# Designing a nanobody against a RelE/ParE family toxin

The target is a bacterial RelE/ParE family toxin from a type II toxin-antitoxin system. The binder is a 122-residue nanobody.

Target sequence: MPIIYKIHLARNAERDIEYIFAYLMRERPSAAAKFIYKLEASPARLNYNPARFPKIRERTTRRHTYRRFLFLSYRLVYRIHRNKVLLLRVFHQAQLLRDLE

Starting nanobody: QVQLVESGGGLVQAGASLRLSCAASGSDLSIFLGTMGWYRQAPGKQRELVAAINSLGGKTNYADSVKGRFTISRDRAKNMVYLQMNSLKPEDTAVYYCNFYLNSYLGVENSWGQGTQVTVSS

Co-folded model of the target and the binder:
């Protein structure tokens, strides 16, 4: 029986999403709509076998395993804890990773 | 699918206040991304928008008949949306429904609660 993970959205990920959305709305409202449209589908790809996506390449100060899922020009950074996927941050792919938790 | 449960309705005198609550459950990300709102339906009338709040950006929208009296707000941590109703009038008497709307790659979701009765006596 496949394990189905619950998706939890961390506060820093909420703030990342709000920031990106506000930026896109000022520059290109259609890009903001596409961002939301694609982002909502991302957790559906993580509720099953979330360990299938690559670990991040950056070194971290915490002992957790961090993984990333790509959509559009962004990385969704997450980790797996028991039966949950913790959505931690959303970065543009060119951004340096900071403060994952 | 996001599920919605309203509470806080009741019978009050004109001029009183009530606070309606809506508990949302389901996908945490969907609730964060969607628009939540309150609609009302009086006997013999069509359901009408009262107030809505976009989760992203926090933009609110109110029916003209309630501006200055009603306030929509949310508590993101609890997945709760509230409607603070002040200076209630008999014309505010209706069943109030919580609504969730999200248009995404996965399709359109338009979910409704079961409703809570608000009755304002003169």

The site on the toxin comprises a strand segment, I7 to L9, and helical surfaces bearing E14, I17, E18, F21, I36, Y37 and L39 to A44. Numbering is sequential along each chain and follows no antibody scheme.

All structures and outcomes here are computed, and none has been measured. Each round mutates the best design so far, called the reference, and is compared with it. The starting nanobody is the first reference.

## Round 1: F32->G/L33->I

F32->G/L33->I is predicted to bind much more weakly. In the reference's CDR1, F32 rests against target L9, E14, I17 and E18, and L33 against target I36, L39 and E40. Glycine removes the ring and isoleucine moves a branch toward the backbone. Either could disrupt packing, and the variant has no reliable pose.

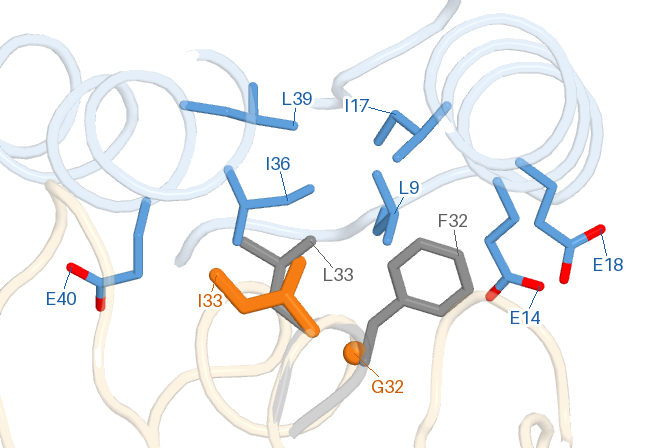
F32->G/L33->I overlaid on the reference pose near target L9, I17 and I36, with old side chains gray, new ones orange and target residues blue. Only one of the repeated predictions is pictured each time, with dashes for its possible hydrogen bonds; some don't hold up in repeat predictions, and the text doesn't count them.

## Round 2: L56->R

L56->R is predicted to bind more weakly. This CDR2 leucine touches target I17, E18, F21 and I36. Arginine might in principle pair with the glutamate, but no dependable pose emerges, suggesting that this largely hydrophobic patch tolerates its charge poorly.

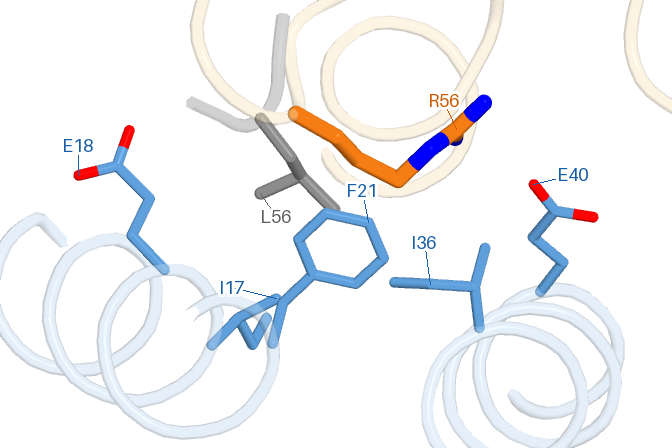
L56->R beside target I17, E18, F21 and I36.

## Round 3: D28->G/S104->E

With D28->G/S104->E, predicted binding is far weaker. Binder D28 hydrogen-bonds to the backbone of target L9, and S104 in CDR3 to target E40. Glycine has no side chain to offer, while glutamate could repel E40. The pose is uncertain, and the two effects cannot be separated.

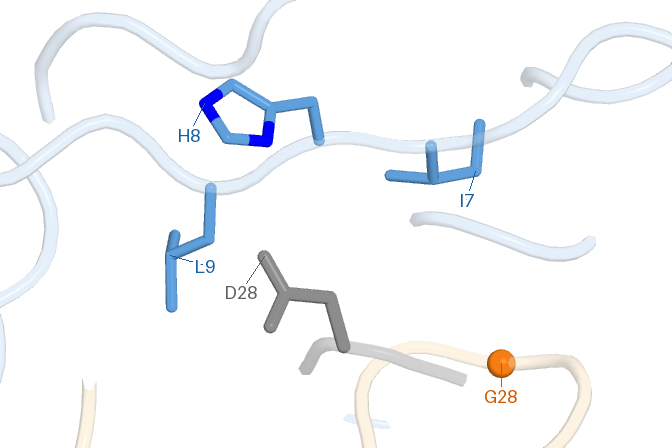
D28->G overlaid on the reference pose near target I7, H8 and L9.

## Round 4: Y105->W

Y105->W alone is predicted to bind much more weakly. The CDR3 tyrosine lies against target Y37 and A41 and forms a backbone-to-backbone hydrogen bond with Y37. The mutant cannot be placed reliably, perhaps because the larger ring does not fit this helical surface.

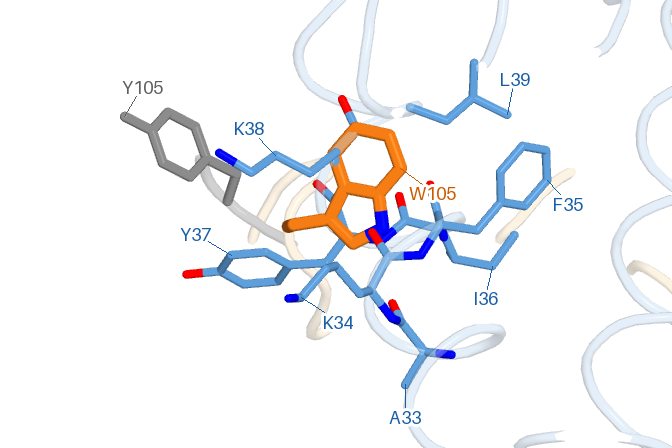
Y105->W overlaid on the reference pose near target I36, Y37 and K38.

## Round 5: S30->N/S104->N

Weaker binding is predicted for S30->N/S104->N. Both binder serines hydrogen-bond to target E40. Asparagine can also donate hydrogen bonds, but it is bulkier and may crowd the approach. Without a trustworthy pose, this remains conjecture.

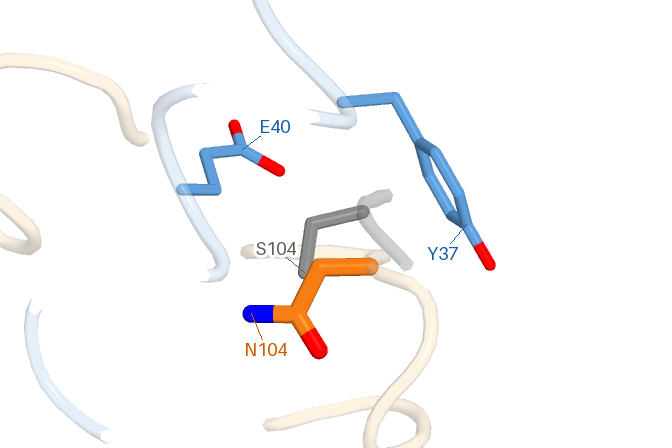
S104->N beside target Y37 and E40.

## Round 6: D28->S/L56->F

The D28->S/L56->F variant is predicted to bind more weakly, and its placement is unresolved. Serine may fall short of the target L9 backbone, or phenylalanine may be too bulky beside target F21 and I36.

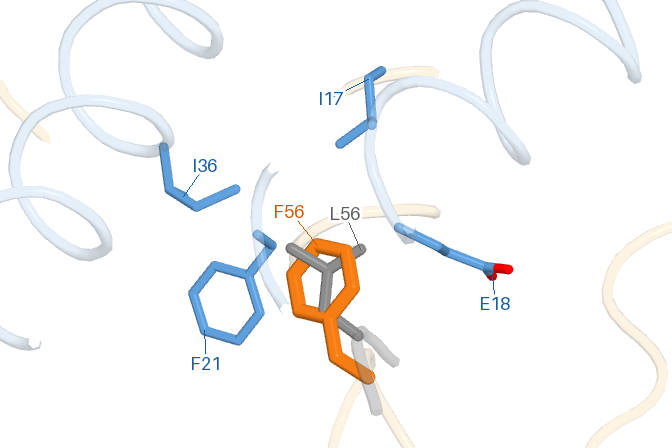
L56->F beside target I17, E18, F21 and I36.

## Round 7: D28->T/L33->D

For D28->T/L33->D, the prediction is much weaker binding. Threonine removes the carboxylate near target L9. Aspartate puts a negative charge where binder L33 meets target I36, L39 and E40, a poor match for hydrophobic and acidic neighbors alike. No reliable pose shows which matters more.

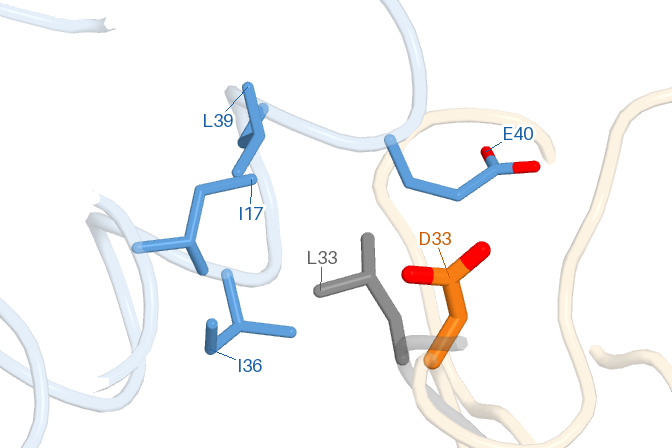
L33->D overlaid on the reference pose near target I36, L39 and E40.

## Round 8: F32->V/S104->L

F32->V/S104->L is predicted to bind more weakly. Valine probably covers less of target L9 and I17 than the ring does, while leucine brings nonpolar bulk next to target E40. Both could contribute, though the modelled pose is too uncertain to tell.

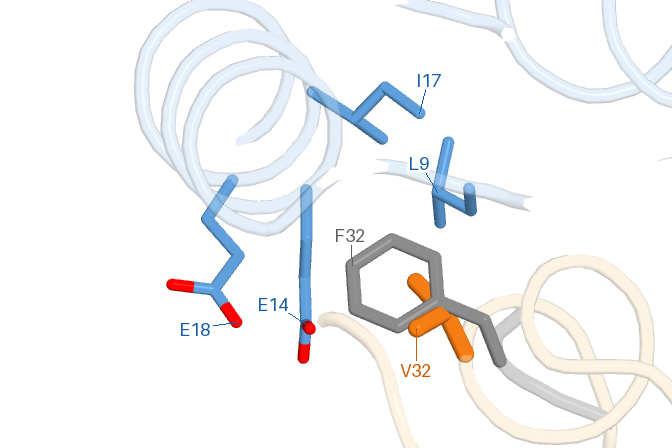
F32->V beside target L9, E14, I17 and E18.

## Round 9: L29->Y/L106->I

Predicted binding becomes far weaker with L29->Y/L106->I. Binder L29 nestles among target L9, L39 and P43, while L106 touches target A41 and A44. Tyrosine may overfill the first spot and isoleucine may fit the second differently, but the variant yields no dependable complex.

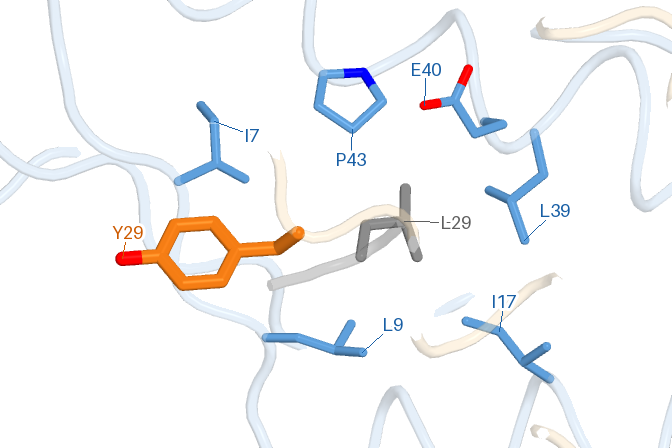
L29->Y overlaid on the reference pose near target L9, L39 and P43.

## Round 10: L29->D

L29->D is predicted to bind much more weakly, with no reliable pose. This single mutation isolates binder position 29. A carboxylate among target L9, L39 and P43 would shed water without gaining a charged partner, so the position likely needs a hydrophobic side chain.

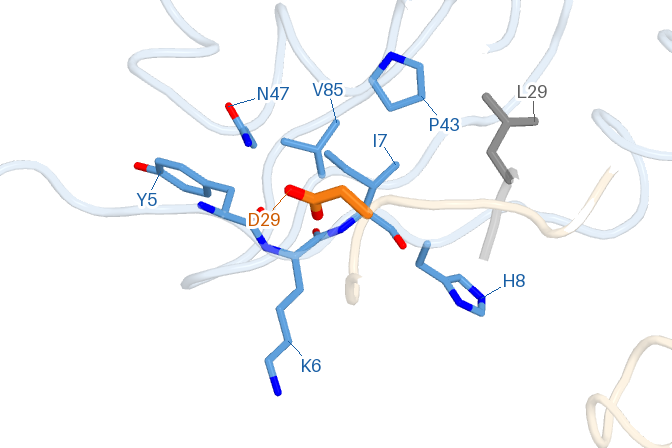
L29->D overlaid on the reference pose near target I7, H8 and P43.

## Round 11: L33->P/L102->F

The L33->P/L102->F pair is predicted to bind far more weakly. Proline could distort CDR1 where it meets target I36 and L39, and phenylalanine enlarges a CDR3 side chain resting on target E40. The pose is unresolved, and the starting nanobody remains the reference.

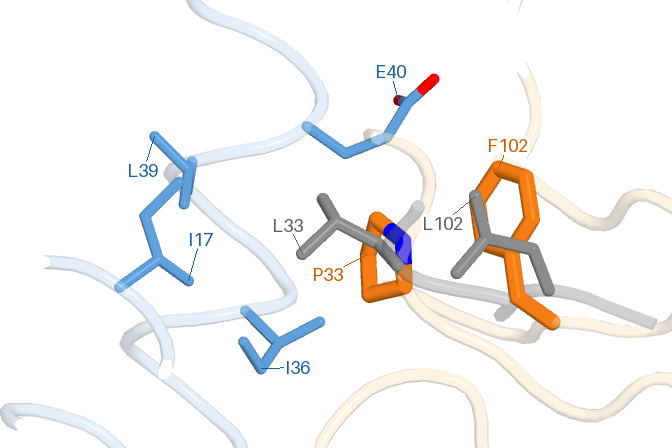
L33->P/L102->F overlaid on the reference pose near target I36, L39 and E40.

## Round 12: L102->K/S104->G

L102->K/S104->G is predicted to bind more tightly and becomes the reference. Like the leucine, K102 lies against target E40, but it adds a salt bridge. G104 gives up the serine's hydrogen bond and only grazes E40. Elsewhere on the binder, S30 loses its hydrogen bond to E40, while the Y105 backbone gains one.

Charge pairing plausibly outweighs the lost bonds, and glycine may let the loop settle closer, although neither mutation is tested alone. The serine hydrogen bonds appear dispensable in this setting.

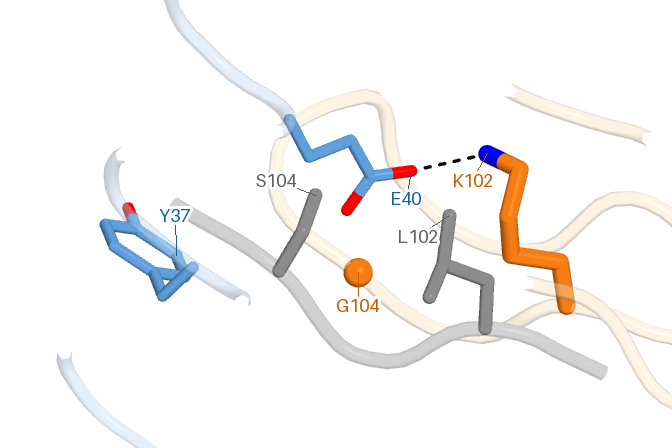
L102->K/S104->G beside target Y37 and E40.

## Round 13: D28->E/S30->L

Adding D28->E/S30->L gives tighter predicted binding, and both mutations are carried forward. Binder D28 touches target H8 and L9 and hydrogen-bonds to the L9 backbone. E28 keeps that bond and the H8 packing, and adds a hydrogen bond to H8, probably through its longer reach. Binder position 30 has no consistent contact before or after, so its share is unknown.

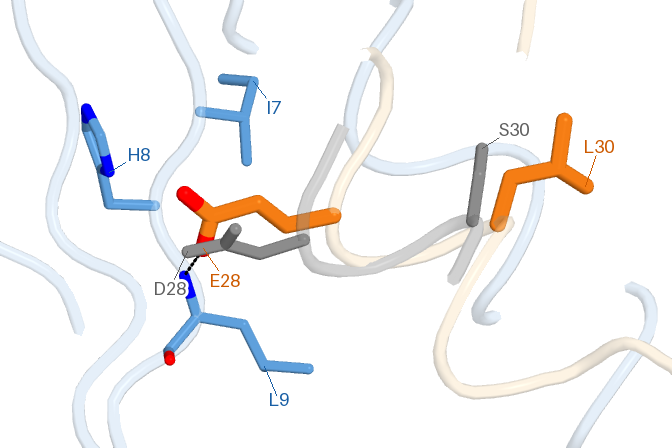
D28->E/S30->L with target I7, H8 and L9.

## Round 14: K102->I/N103->K

K102->I/N103->K is predicted to bind more weakly and is dropped. I102 loses the salt bridge and scarcely reaches target E40. K103 only brushes target Y37, where the asparagine had no lasting contact. Binder L30 and L33 gain packing on target E40 and L39, respectively, apparently without compensating. The result supports a role for the charge at 102.

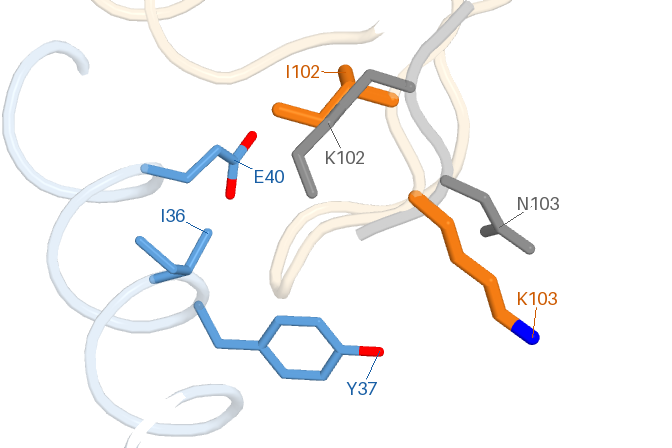
K102->I/N103->K beside target I36, Y37 and E40.

## Round 15: E109->I

Tighter binding is predicted for E109->I, which joins the reference. Neither side chain at this CDR3 position contacts the target consistently, so contacts do not explain the gain. Removing a negative charge near an acidic site, or altering the loop's shape, might help indirectly.

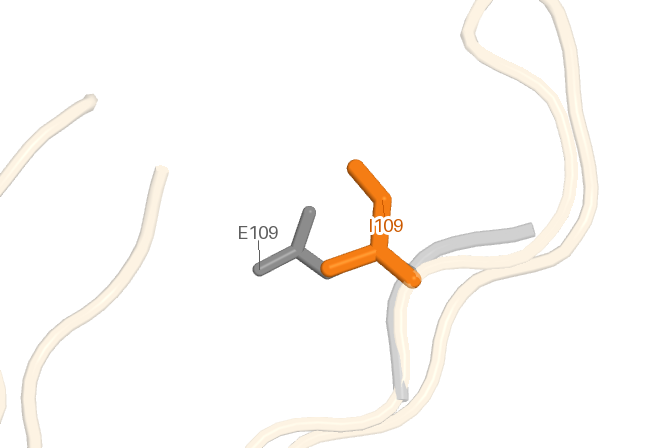
E109->I, with no target residue close enough to draw.

## Round 16: F32->W

F32->W is predicted to bind more weakly and is not kept. Tryptophan touches the same target residues as phenylalanine: L9, E14, I17 and E18. The contacts leave the loss unexplained, though the larger ring may fit less comfortably.

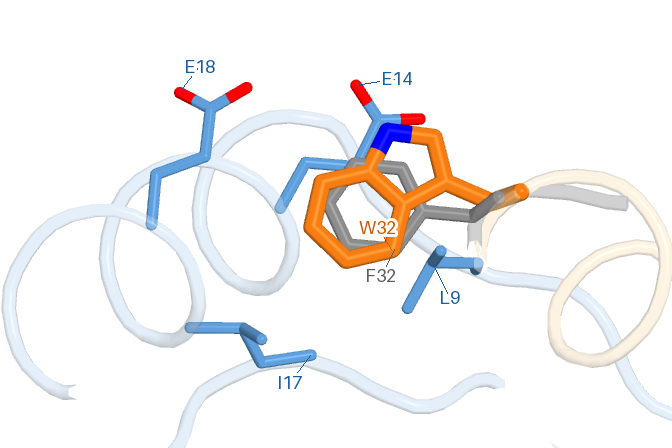
F32->W beside target L9, E14, I17 and E18.

## Round 17: L30->F/Y105->L

With L30->F/Y105->L, the nanobody is predicted to bind much more weakly. F30 loses the leucine's marginal contact with target E40. L105 retains the tyrosine's packing on target Y37, E40 and A41 and its backbone hydrogen bond to E40. Framework R76 now approaches target R11, so repulsion may contribute, as may poorer coverage by the smaller residue at 105.

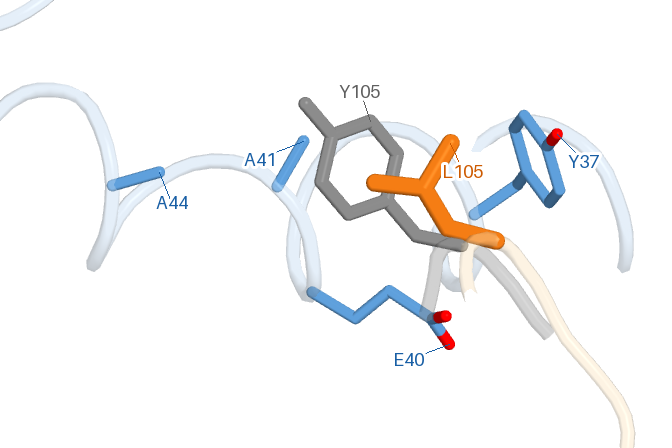
Y105->L beside target Y37, E40, A41 and A44.

## Round 18: K59->R/V108->I

K59->R/V108->I leaves predicted binding essentially unchanged, and the reference stands. These conservative mutations in CDR2 and CDR3 make no sustained target contact before or after, consistent with their neutral effect.

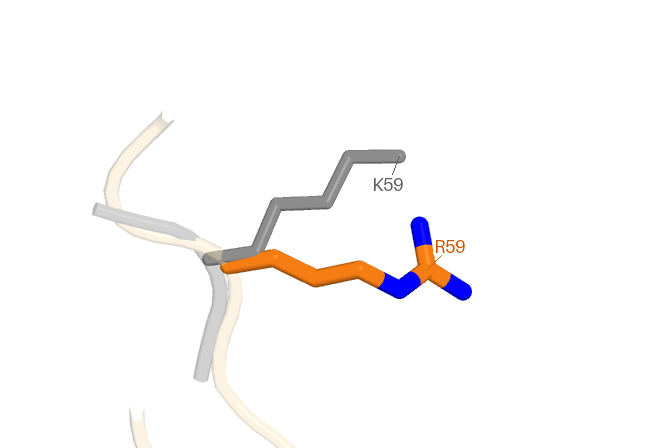
K59->R, with no target residue close enough to draw.

## Round 19: F32->N/Y105->F

Far weaker binding is predicted for F32->N/Y105->F, which is discarded. Asparagine replaces the ring over target L9 and I17 with a small polar group, and phenylalanine removes the hydroxyl from the residue covering target Y37 and A41. The first change is chemically harsher, but no reliable pose or single mutant separates them.

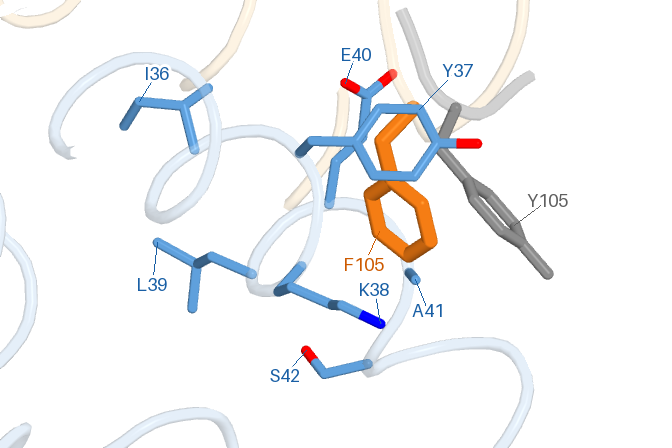
Y105->F overlaid on the reference pose near target Y37, E40 and A41.

## The final design

The best design is the reference from round 15, carrying D28->E/S30->L/L102->K/S104->G/E109->I. It is predicted to bind much more tightly than the starting nanobody, with a confidently modelled interface.

Final sequence: QVQLVESGGGLVQAGASLRLSCAASGSELLIFLGTMGWYRQAPGKQRELVAAINSLGGKTNYADSVKGRFTISRDRAKNMVYLQMNSLKPEDTAVYYCNFYKNGYLGVINSWGQGTQVTVSS

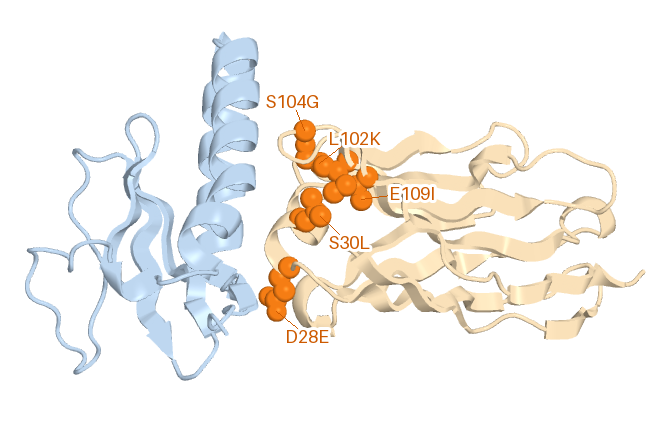
The final complex, with the target pale blue, the binder pale orange and side chains that differ from the start as orange spheres.

## What this target wants from a binder

The predictions favor a hydrophobic core of closely fitted side chains. Binder L29 sits among target L9, L39 and P43, with F32 over target L9 and I17, L33 against target I36, and L56 beside target F21 and I36. Binder Y105 covers target Y37 and A41 and hydrogen-bonds through its backbone to target E40. Every variant altering one of these positions has weaker predicted binding, with single-mutation evidence at 29, 32, 56 and 105.

Around that core, the predictions favor matched polar partners: glutamate at binder 28 for target H8 and the L9 backbone, and lysine at 102 for target E40, accompanied by glycine at 104. Isoleucine at 109 is also favored, although it makes no steady contact.

They argue against charge at binder 29 or 56, tryptophan at 32 or 105, and, less certainly because the mutations are paired, shrinking F32, replacing L33 or giving up the salt bridge at 102.